# Design review: a nanobody against an ArsR family regulator

The target, an ArsR family transcriptional regulator from the Terrabacteria group: MNNQVPSLKEVDRLIHEPSRSIILAILNVIPKADFLYLQRETDLTKGNLTIHLSKLEDAGYIQIEKTYLEKRLLTVCKITNKGRKAFKTYLEQLKQFIDDTK

The starting binder, a 117-residue nanobody: QVQLQESGGGLVQPGGSLRLSCAASGFTFSDYNMRWYRQAPGEEREFVAFIVKSDDDTNYADSVKGRFTISRDNGKNTLYLQMNSLKPEDTAVYFCVAQLSFDDFSWGQGTQVTVSS

Predicted complex (target, then binder):
Amino acid sequence: MNNQVPSLKEVDRLIHEPSRSIILAILNVIPKADFLYLQRETDLTKGNLTIHLSKLEDAGYIQIEKTYLEKRLLTVCKITNKGRKAFKTYLEQLKQFIDDTK
Amino acid sequence: QVQLQESGGGLVQPGGSLRLSCAASGFTFSDYNMRWYRQAPGEEREFVAFIVKSDDDTNYADSVKGRFTISRDNGKNTLYLQMNSLKPEDTAVYFCVAQLSFDDFSWGQGTQVTVSS
């Protein structure tokens, strides 16, 4: 039996960030959302949201797509299969951390 | 300079198959997620398939799921799209796409796929 101090050292540091965890939580429930929707739901500035979405896309956790609706360009975000798996693992690790601190 | 060159398009009968290739250069191909888009006559460009850089996780548009397979060969800097059970509604110009940053989408010139009897 290991001596255990509650720890989050093994969590995905990309996901373990307030803005990015919220973005993934939203996309896990609403699997396809445009930029303005995410901006309103996260209360992030355009610049900060752009940075966070870019980091999530680089890791392959989300998929950023450009789509046209009546000649208007929309930026749409979707969670990937990789992103869902990583977020599930993160939530399990977070739950274990909470349980260890009770 | 980023370059994406598609090939493998052509005329095929319904139910047929085609394999598209995209030769990539001018960037570190293995560092980026890759995509296929298509544009049918008179329509907007639409997402087709997505592949993650590191472990071959994929995602597909509902209209092609089960018929199309995206893959990559990082050793050859090449992206592929295997298209099976082709339908007339798959007729489109197919584009290889890299998102190098949030606002920097690099598009190939496209390859025409025509599904017609």

The site combines the target's helical residues F35, T50, E57 and D58 with strand residues Q63 to K66 and T75. Initially, the binder's CDR1 and CDR2 meet the acidic E57 and D58, CDR2 also reaches K82, and CDR3 and the framework lie against the strands. Numbering is sequential along each chain, not by an antibody scheme.

All structures and binding outcomes here are computed, with no affinity measurements behind them. Each step modifies the template, the best design so far.

## 1. F102Y

The binder's F102, in CDR3, packs against the target's largely nonpolar patch of F35, T50, L53, I64 and T75. When you put F102Y into the binder, predicted affinity falls, and the template stays. No reliable pose emerges. The added hydroxyl may be hard to accommodate in this patch with the binder seated as it is.

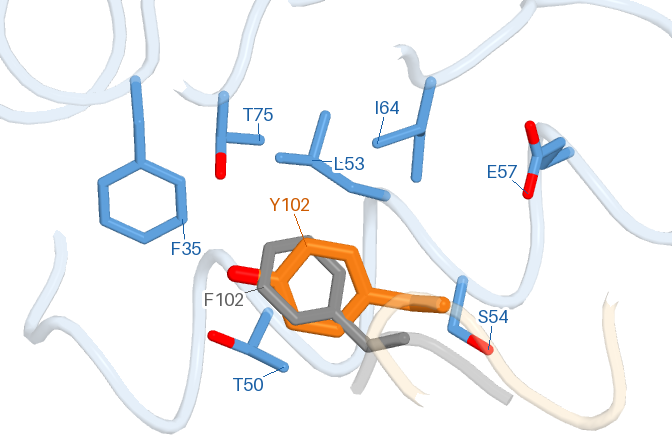
F102Y near target F35, T50, L53 and I64, with the old side chain gray, the new one orange and target residues blue. Throughout, dashed lines are the polar contacts of just the one model drawn; the text counts only contacts that most of the models share.

## 2. D57T + Q99Y + F102Y

The binder's D57, in CDR2, packs on target K82 and hydrogen-bonds to its backbone. In CDR3, Q99 touches target I64 and F102 fills the nonpolar patch. Predicted binding by this variant surpasses that of the template, and all three replacements carry forward.

The pose shifts. T57 only grazes target G60, Y99 covers I64 and T75, and Y102 lies against F35, L36 and K46. Binder N33 trades its hydrogen bond to the E57 backbone for one to D58. Since F102Y alone was unfavorable, its value appears to depend on its partners, perhaps because the new seating gives the hydroxyl room.

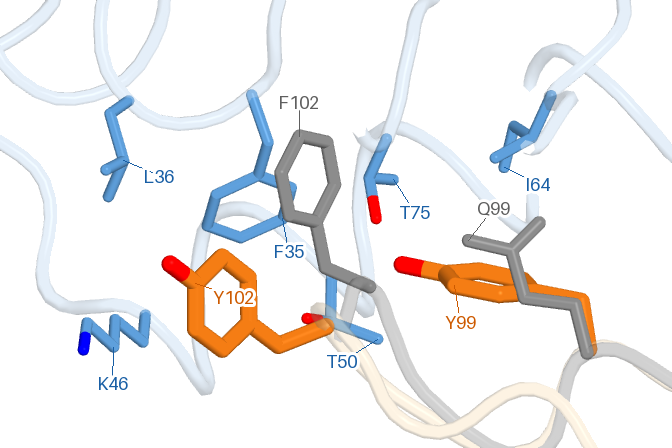
F102Y and Q99Y near target F35, L36, K46, I64 and T75, with the old binder laid onto the new pose.

## 3. F50L + N59L + Y102M

In CDR2, F50 packs on target E57 and Q63, and N59 hydrogen-bonds to Q63. Y102 rests on target F35, L36 and K46. Owing to these replacements, the predicted complex weakens sharply, and they are dropped. The variant cannot be placed with confidence. Losing two broad rings and a hydrogen bond could each contribute.

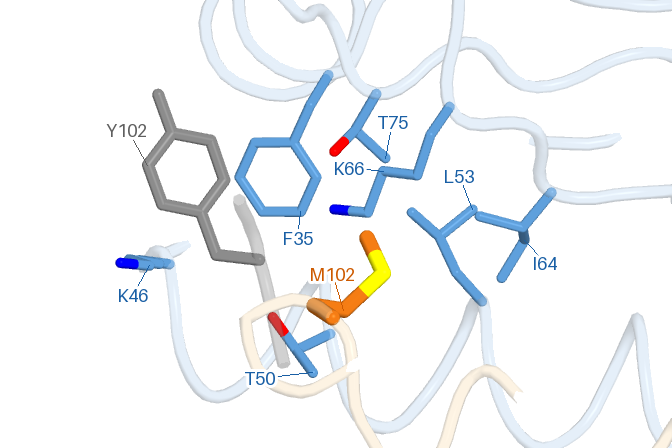
Y102M near target F35, K46, T50 and L53.

## 4. F50Y + D103N + F105M

F50 lies on target E57 and Q63. In CDR3, D103 forms a salt bridge with target K66 and a hydrogen bond with T75, while F105 packs on E65, K66 and T75. The predicted effect on binding is strongly unfavorable, so the template stands. No dependable pose is found. Removing both a charge and a ring beside K66 may be costly, though F50Y could share responsibility.

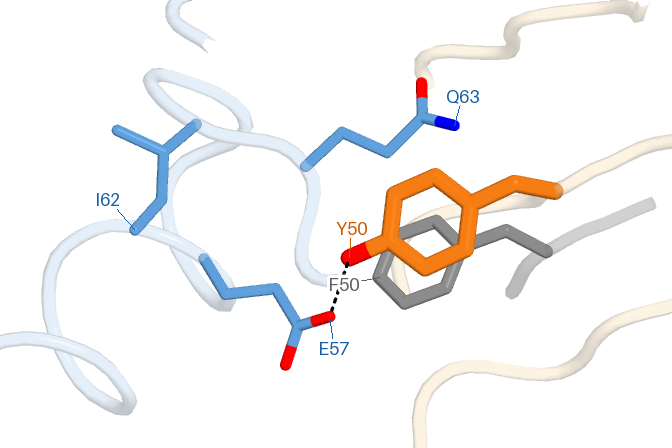
F50Y near target E57, I62 and Q63.

## 5. N33R + Y99K

N33, in CDR1, hydrogen-bonds to target E57 and D58, and Y99 packs on I64 and T75. When you put N33R + Y99K into the binder, predicted affinity drops steeply, and neither is kept. The binding mode is unresolved. Arginine complements the acids in charge but may be too long here, while lysine probably covers I64 less well than a ring.

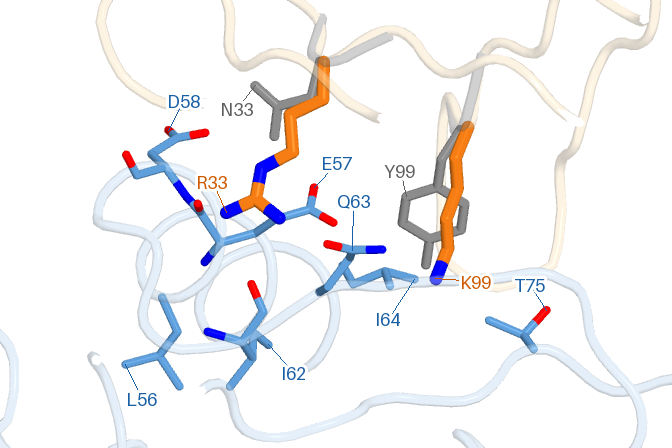
Y99K and N33R near target E57, D58, I64 and T75, with the variant laid onto the earlier design's pose.

## 6. Y99G + Y102Q + F105P

These CDR3 rings together cover target F35, L36, K46, I64 to K66 and T75. Predicted binding by the variant trails the template's by a wide margin, and it is set aside. No convincing complex forms in the model. The loop loses much of its packing surface, and glycine and proline may also change its shape.

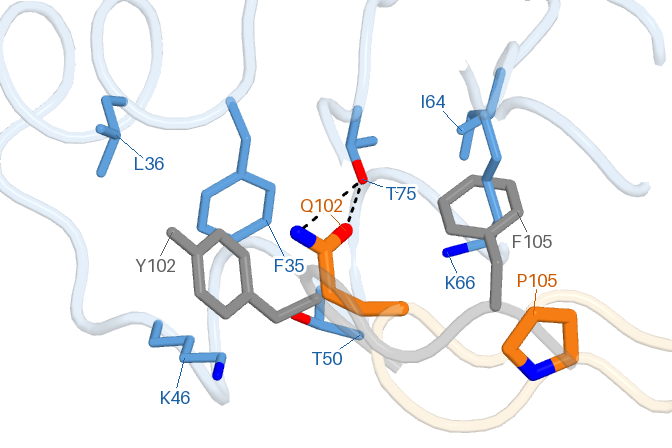
Y102Q and F105P near target F35, K46, K66 and T75.

## 7. F105W

F105 sits against the target's strand residues E65, K66 and T75. Owing to F105W, the predicted complex strengthens, and this variant becomes the template. W105 packs on I64, E65 and K66 and hydrogen-bonds to T75. The indole probably suits this mixed surface because it offers both a wider face and an NH donor, which phenylalanine lacks.

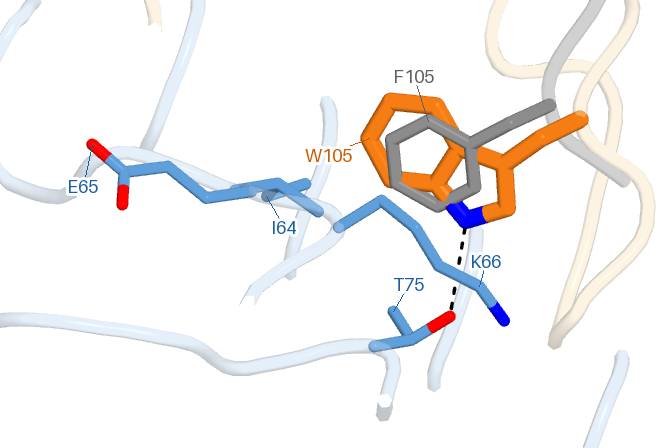
F105W beside target I64, E65, K66 and T75.

## 8. F50S + Y102M + W105E

F50 rests on target E57, and W105 spans I64 to K66 and bonds to T75. Y102 packs on F35, L36 and K46, with its backbone bonding to T50 and T75. The predicted verdict on binding is strongly unfavorable, leaving the template unchanged. The pose is uncertain. Three rings disappear, and the new glutamate may be repelled by target E65 despite the neighboring K66.

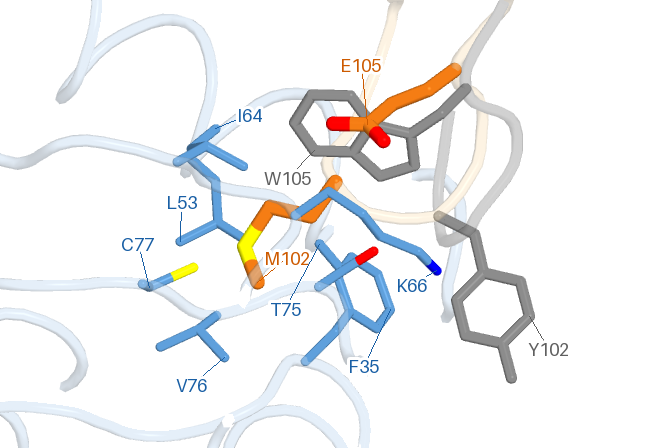
Y102M and W105E near target F35, I64, K66 and T75, with the variant laid onto the earlier design's pose.

## 9. D31S + S101G

D31, in CDR1, has no lasting target contact, and S101, in CDR3, only brushes target T50. When you put D31S + S101G into the binder, predicted affinity rises, and both enter the template.

Neither new residue gains a contact, while binder F47 leaves target Q63 and Y102 leaves L36, so the contacts do not explain the gain. Glycine might ease the CDR3 turn, or losing D31 might reduce repulsion from the acidic helix.

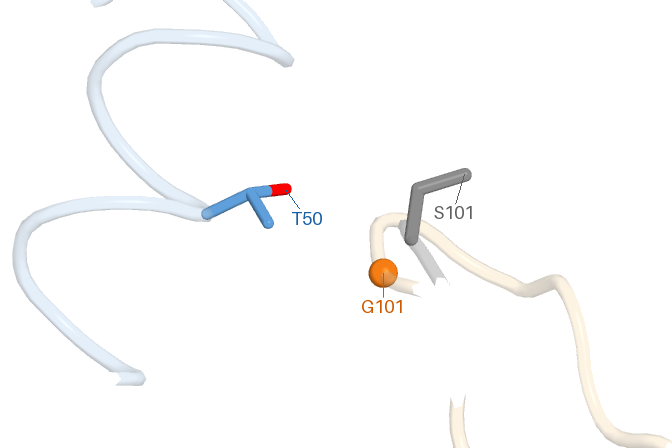
S101G beside target T50.

## 10. V52H + N59L + G101T

V52, in CDR2, packs on target D58, while N59 and G101 barely reach Q63 and T50, respectively. Predicted binding falls far short of the template's, so the variant is discarded. Yet H52 packs on and hydrogen-bonds to D58, L59 packs on Q63, and T101 still skims T50. These contacts do not account for the loss, which could reflect crowding or loop strain.

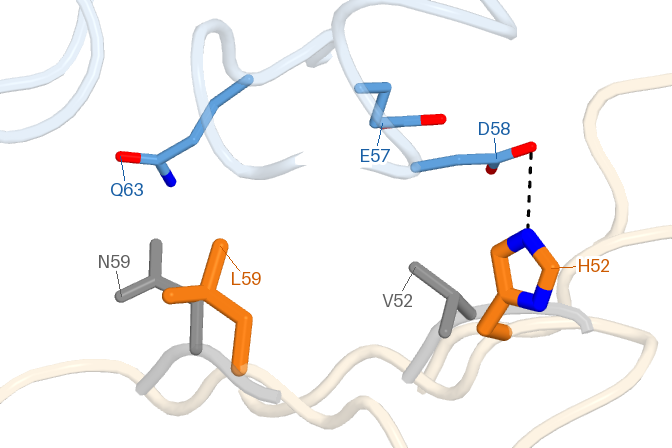
V52H and N59L near target E57, D58 and Q63.

## 11. R35K + Y102I

The binder's R35, in CDR1, forms a salt bridge with target E57 and hydrogen-bonds to the I64 backbone. Y102 packs on target F35 and K46 and bonds to T50 through its backbone. With this pair, the predicted complex weakens greatly, and the template is retained.

K35 keeps arginine's contacts, but the pose shifts and I102 occupies the patch that F102 once filled. Both Y99 and W105 lose target T75. Filling that patch may pull CDR3 from a better arrangement, although R35K cannot be excluded as a cause.

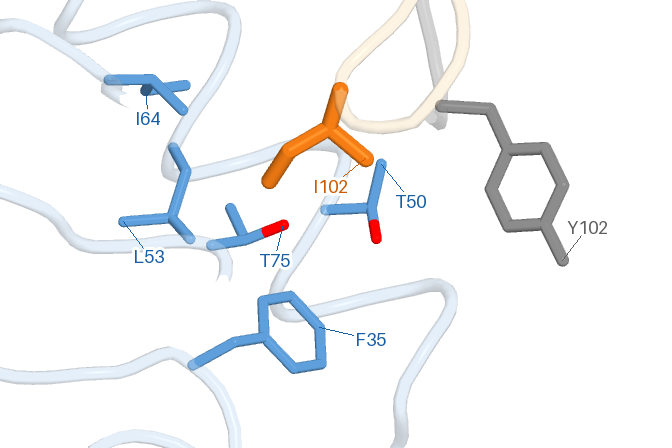
Y102I near target F35, T50, L53, I64 and T75, with the old binder laid onto the new pose.

## 12. N33D + N59A + Y99W

N33 bonds to target E57 and D58, N59 grazes Q63, and Y99 covers I64 and T75. The expected effect on binding is very unfavorable, and none is adopted. Modelling gives no trustworthy pose. Aspartate would face two like charges, and tryptophan may be too bulky at 99.

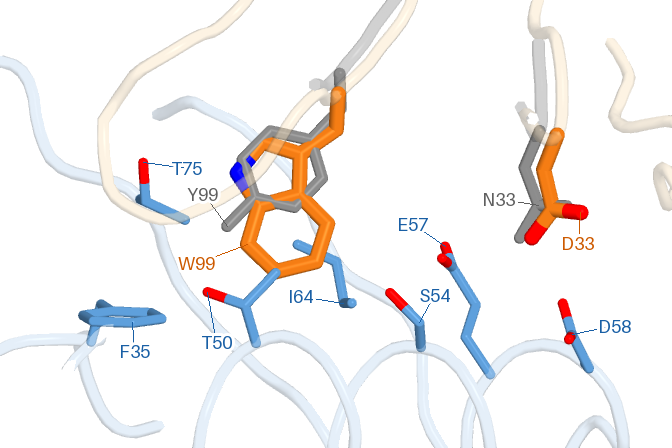
Y99W and N33D near target E57, D58, I64 and T75.

## 13. V52S

V52 leans on the target's helical D58. When you put V52S into the binder, predicted affinity holds, and the template keeps valine. S52 scarcely touches D58, but binder T57 gains a hydrogen bond to that residue's backbone. Either the valine packing is worth little or the new bond offsets its loss.

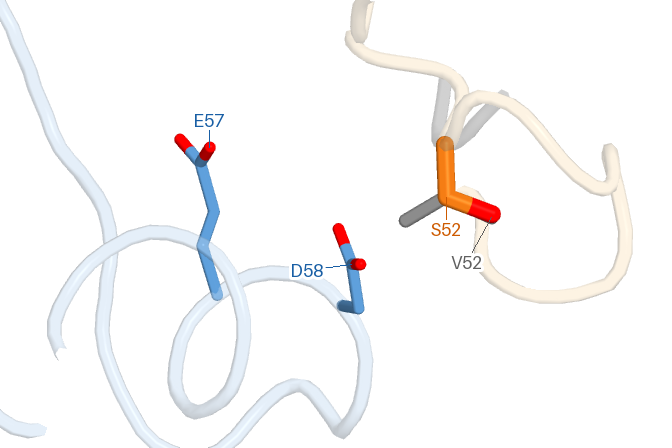
V52S near target E57 and D58.

## 14. D103G

D103 pairs with target K66 and hydrogen-bonds to T75. Predicted binding by the D103G variant trails that of the template, so aspartate stays. G103 makes only glancing contact with T75, and binder F47 returns to target Q63. This single replacement suggests that the carboxylate's polar interactions help hold CDR3 against the strands.

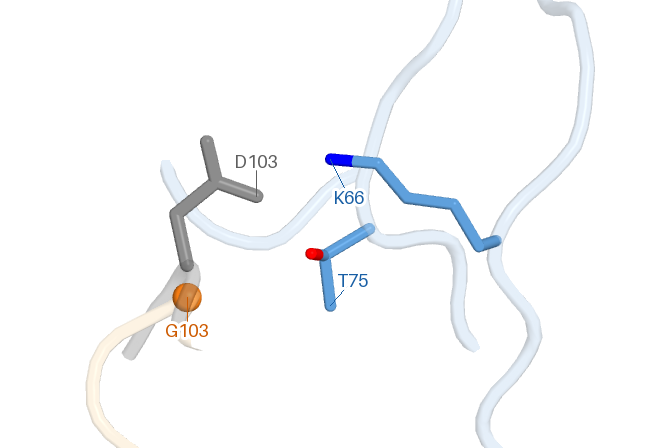
D103G beside target K66 and T75.

## 15. D103F

The replacement again removes the binder's partner for target K66 and T75. Owing to D103F, the predicted complex weakens severely, and the template is unchanged. F103 packs on target F35 and L36, and Y102 gains packing on T50, but W105 no longer packs on T75. The ring evidently cannot replace the polar interactions, and may disturb its neighbors more than glycine does.

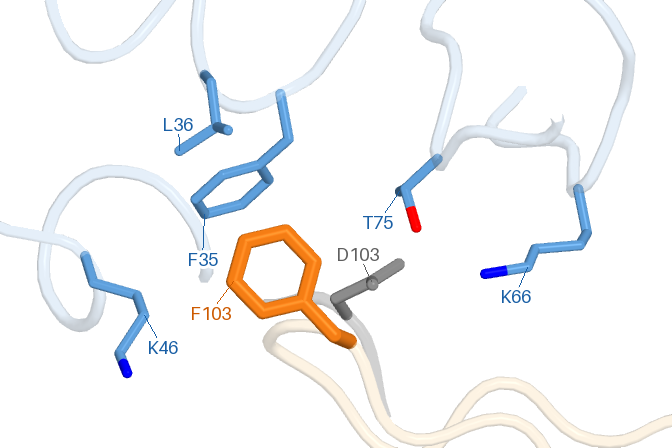
D103F near target F35, L36, K66 and T75.

## 16. D55G

D55, in CDR2, began with a salt bridge to target K82 but has no persistent contact in the template. The predicted effect of D55G on binding is neutral, and it is not carried forward. G55 is also out of contact, consistent with this loop tip no longer contributing.

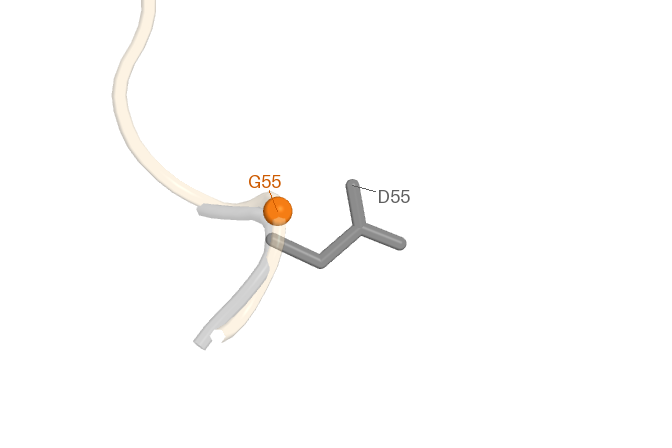
D55G, with no target residue close enough to be drawn.

## 17. S30Y

S30, in CDR1, makes no stable contact with the target. When you put S30Y into the binder, predicted affinity stays about level, and serine remains. Y30 finds no partner either, so the position probably lies too far out for a ring to help.

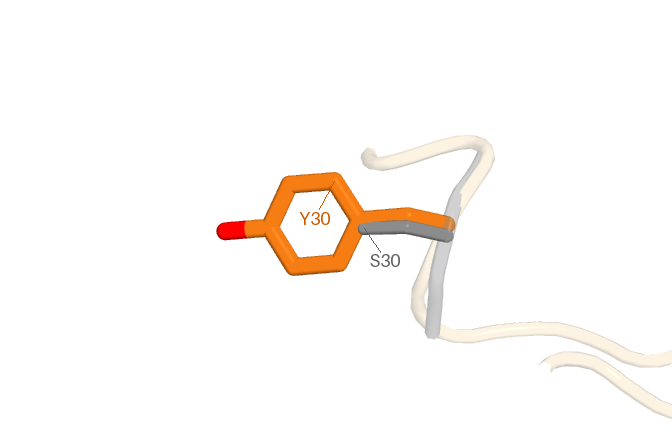
S30Y, with no target residue near enough to show.

## 18. N33R + R35H + D103G

N33 and R35 engage the target's E57, D58 and I64 backbone, while D103 holds K66 and T75. Predicted binding lags far behind the template's, and the variant is dropped. No pose is well supported. D103G was already unfavorable alone, and the shorter, mostly neutral histidine probably cannot maintain the salt bridge to E57.

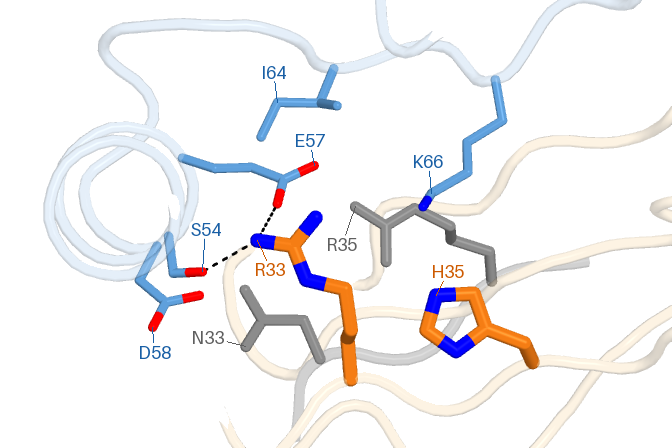
N33R and R35H near target E57, D58 and I64.

## 19. N59Y + Y102D

N59 lightly touches target Q63, while Y102 packs on F35 and K46 and bonds to T50 through its backbone. With these replacements, the predicted complex weakens, and the template stands. Y59 packs on Q63. D102 keeps the K46 contact and the backbone bond but loses F35. That lost ring packing is a plausible cost, though N59Y may also contribute.

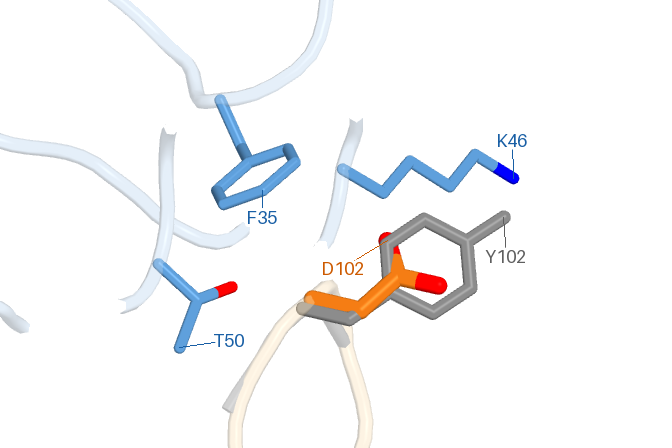
Y102D near target F35, K46 and T50.

## What this target wants

The best design comes from step 9 and carries D31S + D57T + Q99Y + S101G + F102Y + F105W. Its modelled interface is confident, and it is predicted to bind far better than the starting nanobody.

Its sequence: QVQLQESGGGLVQPGGSLRLSCAASGFTFSSYNMRWYRQAPGEEREFVAFIVKSDDTTNYADSVKGRFTISRDNGKNTLYLQMNSLKPEDTAVYFCVAYLGYDDWSWGQGTQVTVSS

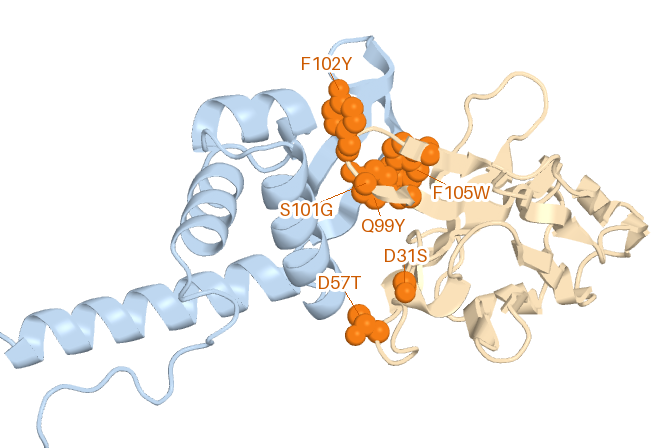
The final complex, with the target pale blue, the binder pale orange and side chains that differ from the start as orange spheres.

The predictions favor an aromatic CDR3 with an acidic anchor. The clearest evidence, from single replacements, supports tryptophan at 105 across the target's I64 to K66 and T75, and aspartate at 103 opposite K66 and T75. Y99 on target I64 and T75, and Y102 on F35 and K46, are supported as part of a combination. S31 and G101 likewise help as a pair, for unclear reasons.

At the target's acidic E57 and D58, the favored design keeps a compact hydrogen-bond donor at 33, positive charges at R35 and K53, and packing from F50 and a small residue at 52. Framework Y37, E44 and W107 meet target K66 and Y68, but these positions and K53 are untested. Positions 30 and 55 tolerate the replacements tried.

The predictions argue against giving up D103 or stripping the CDR3 rings and, on evidence from combinations only, against charge at 33 or altering R35 and F50. They also disfavor added hydrophobic packing that comes at the cost of W105's hold on target T75.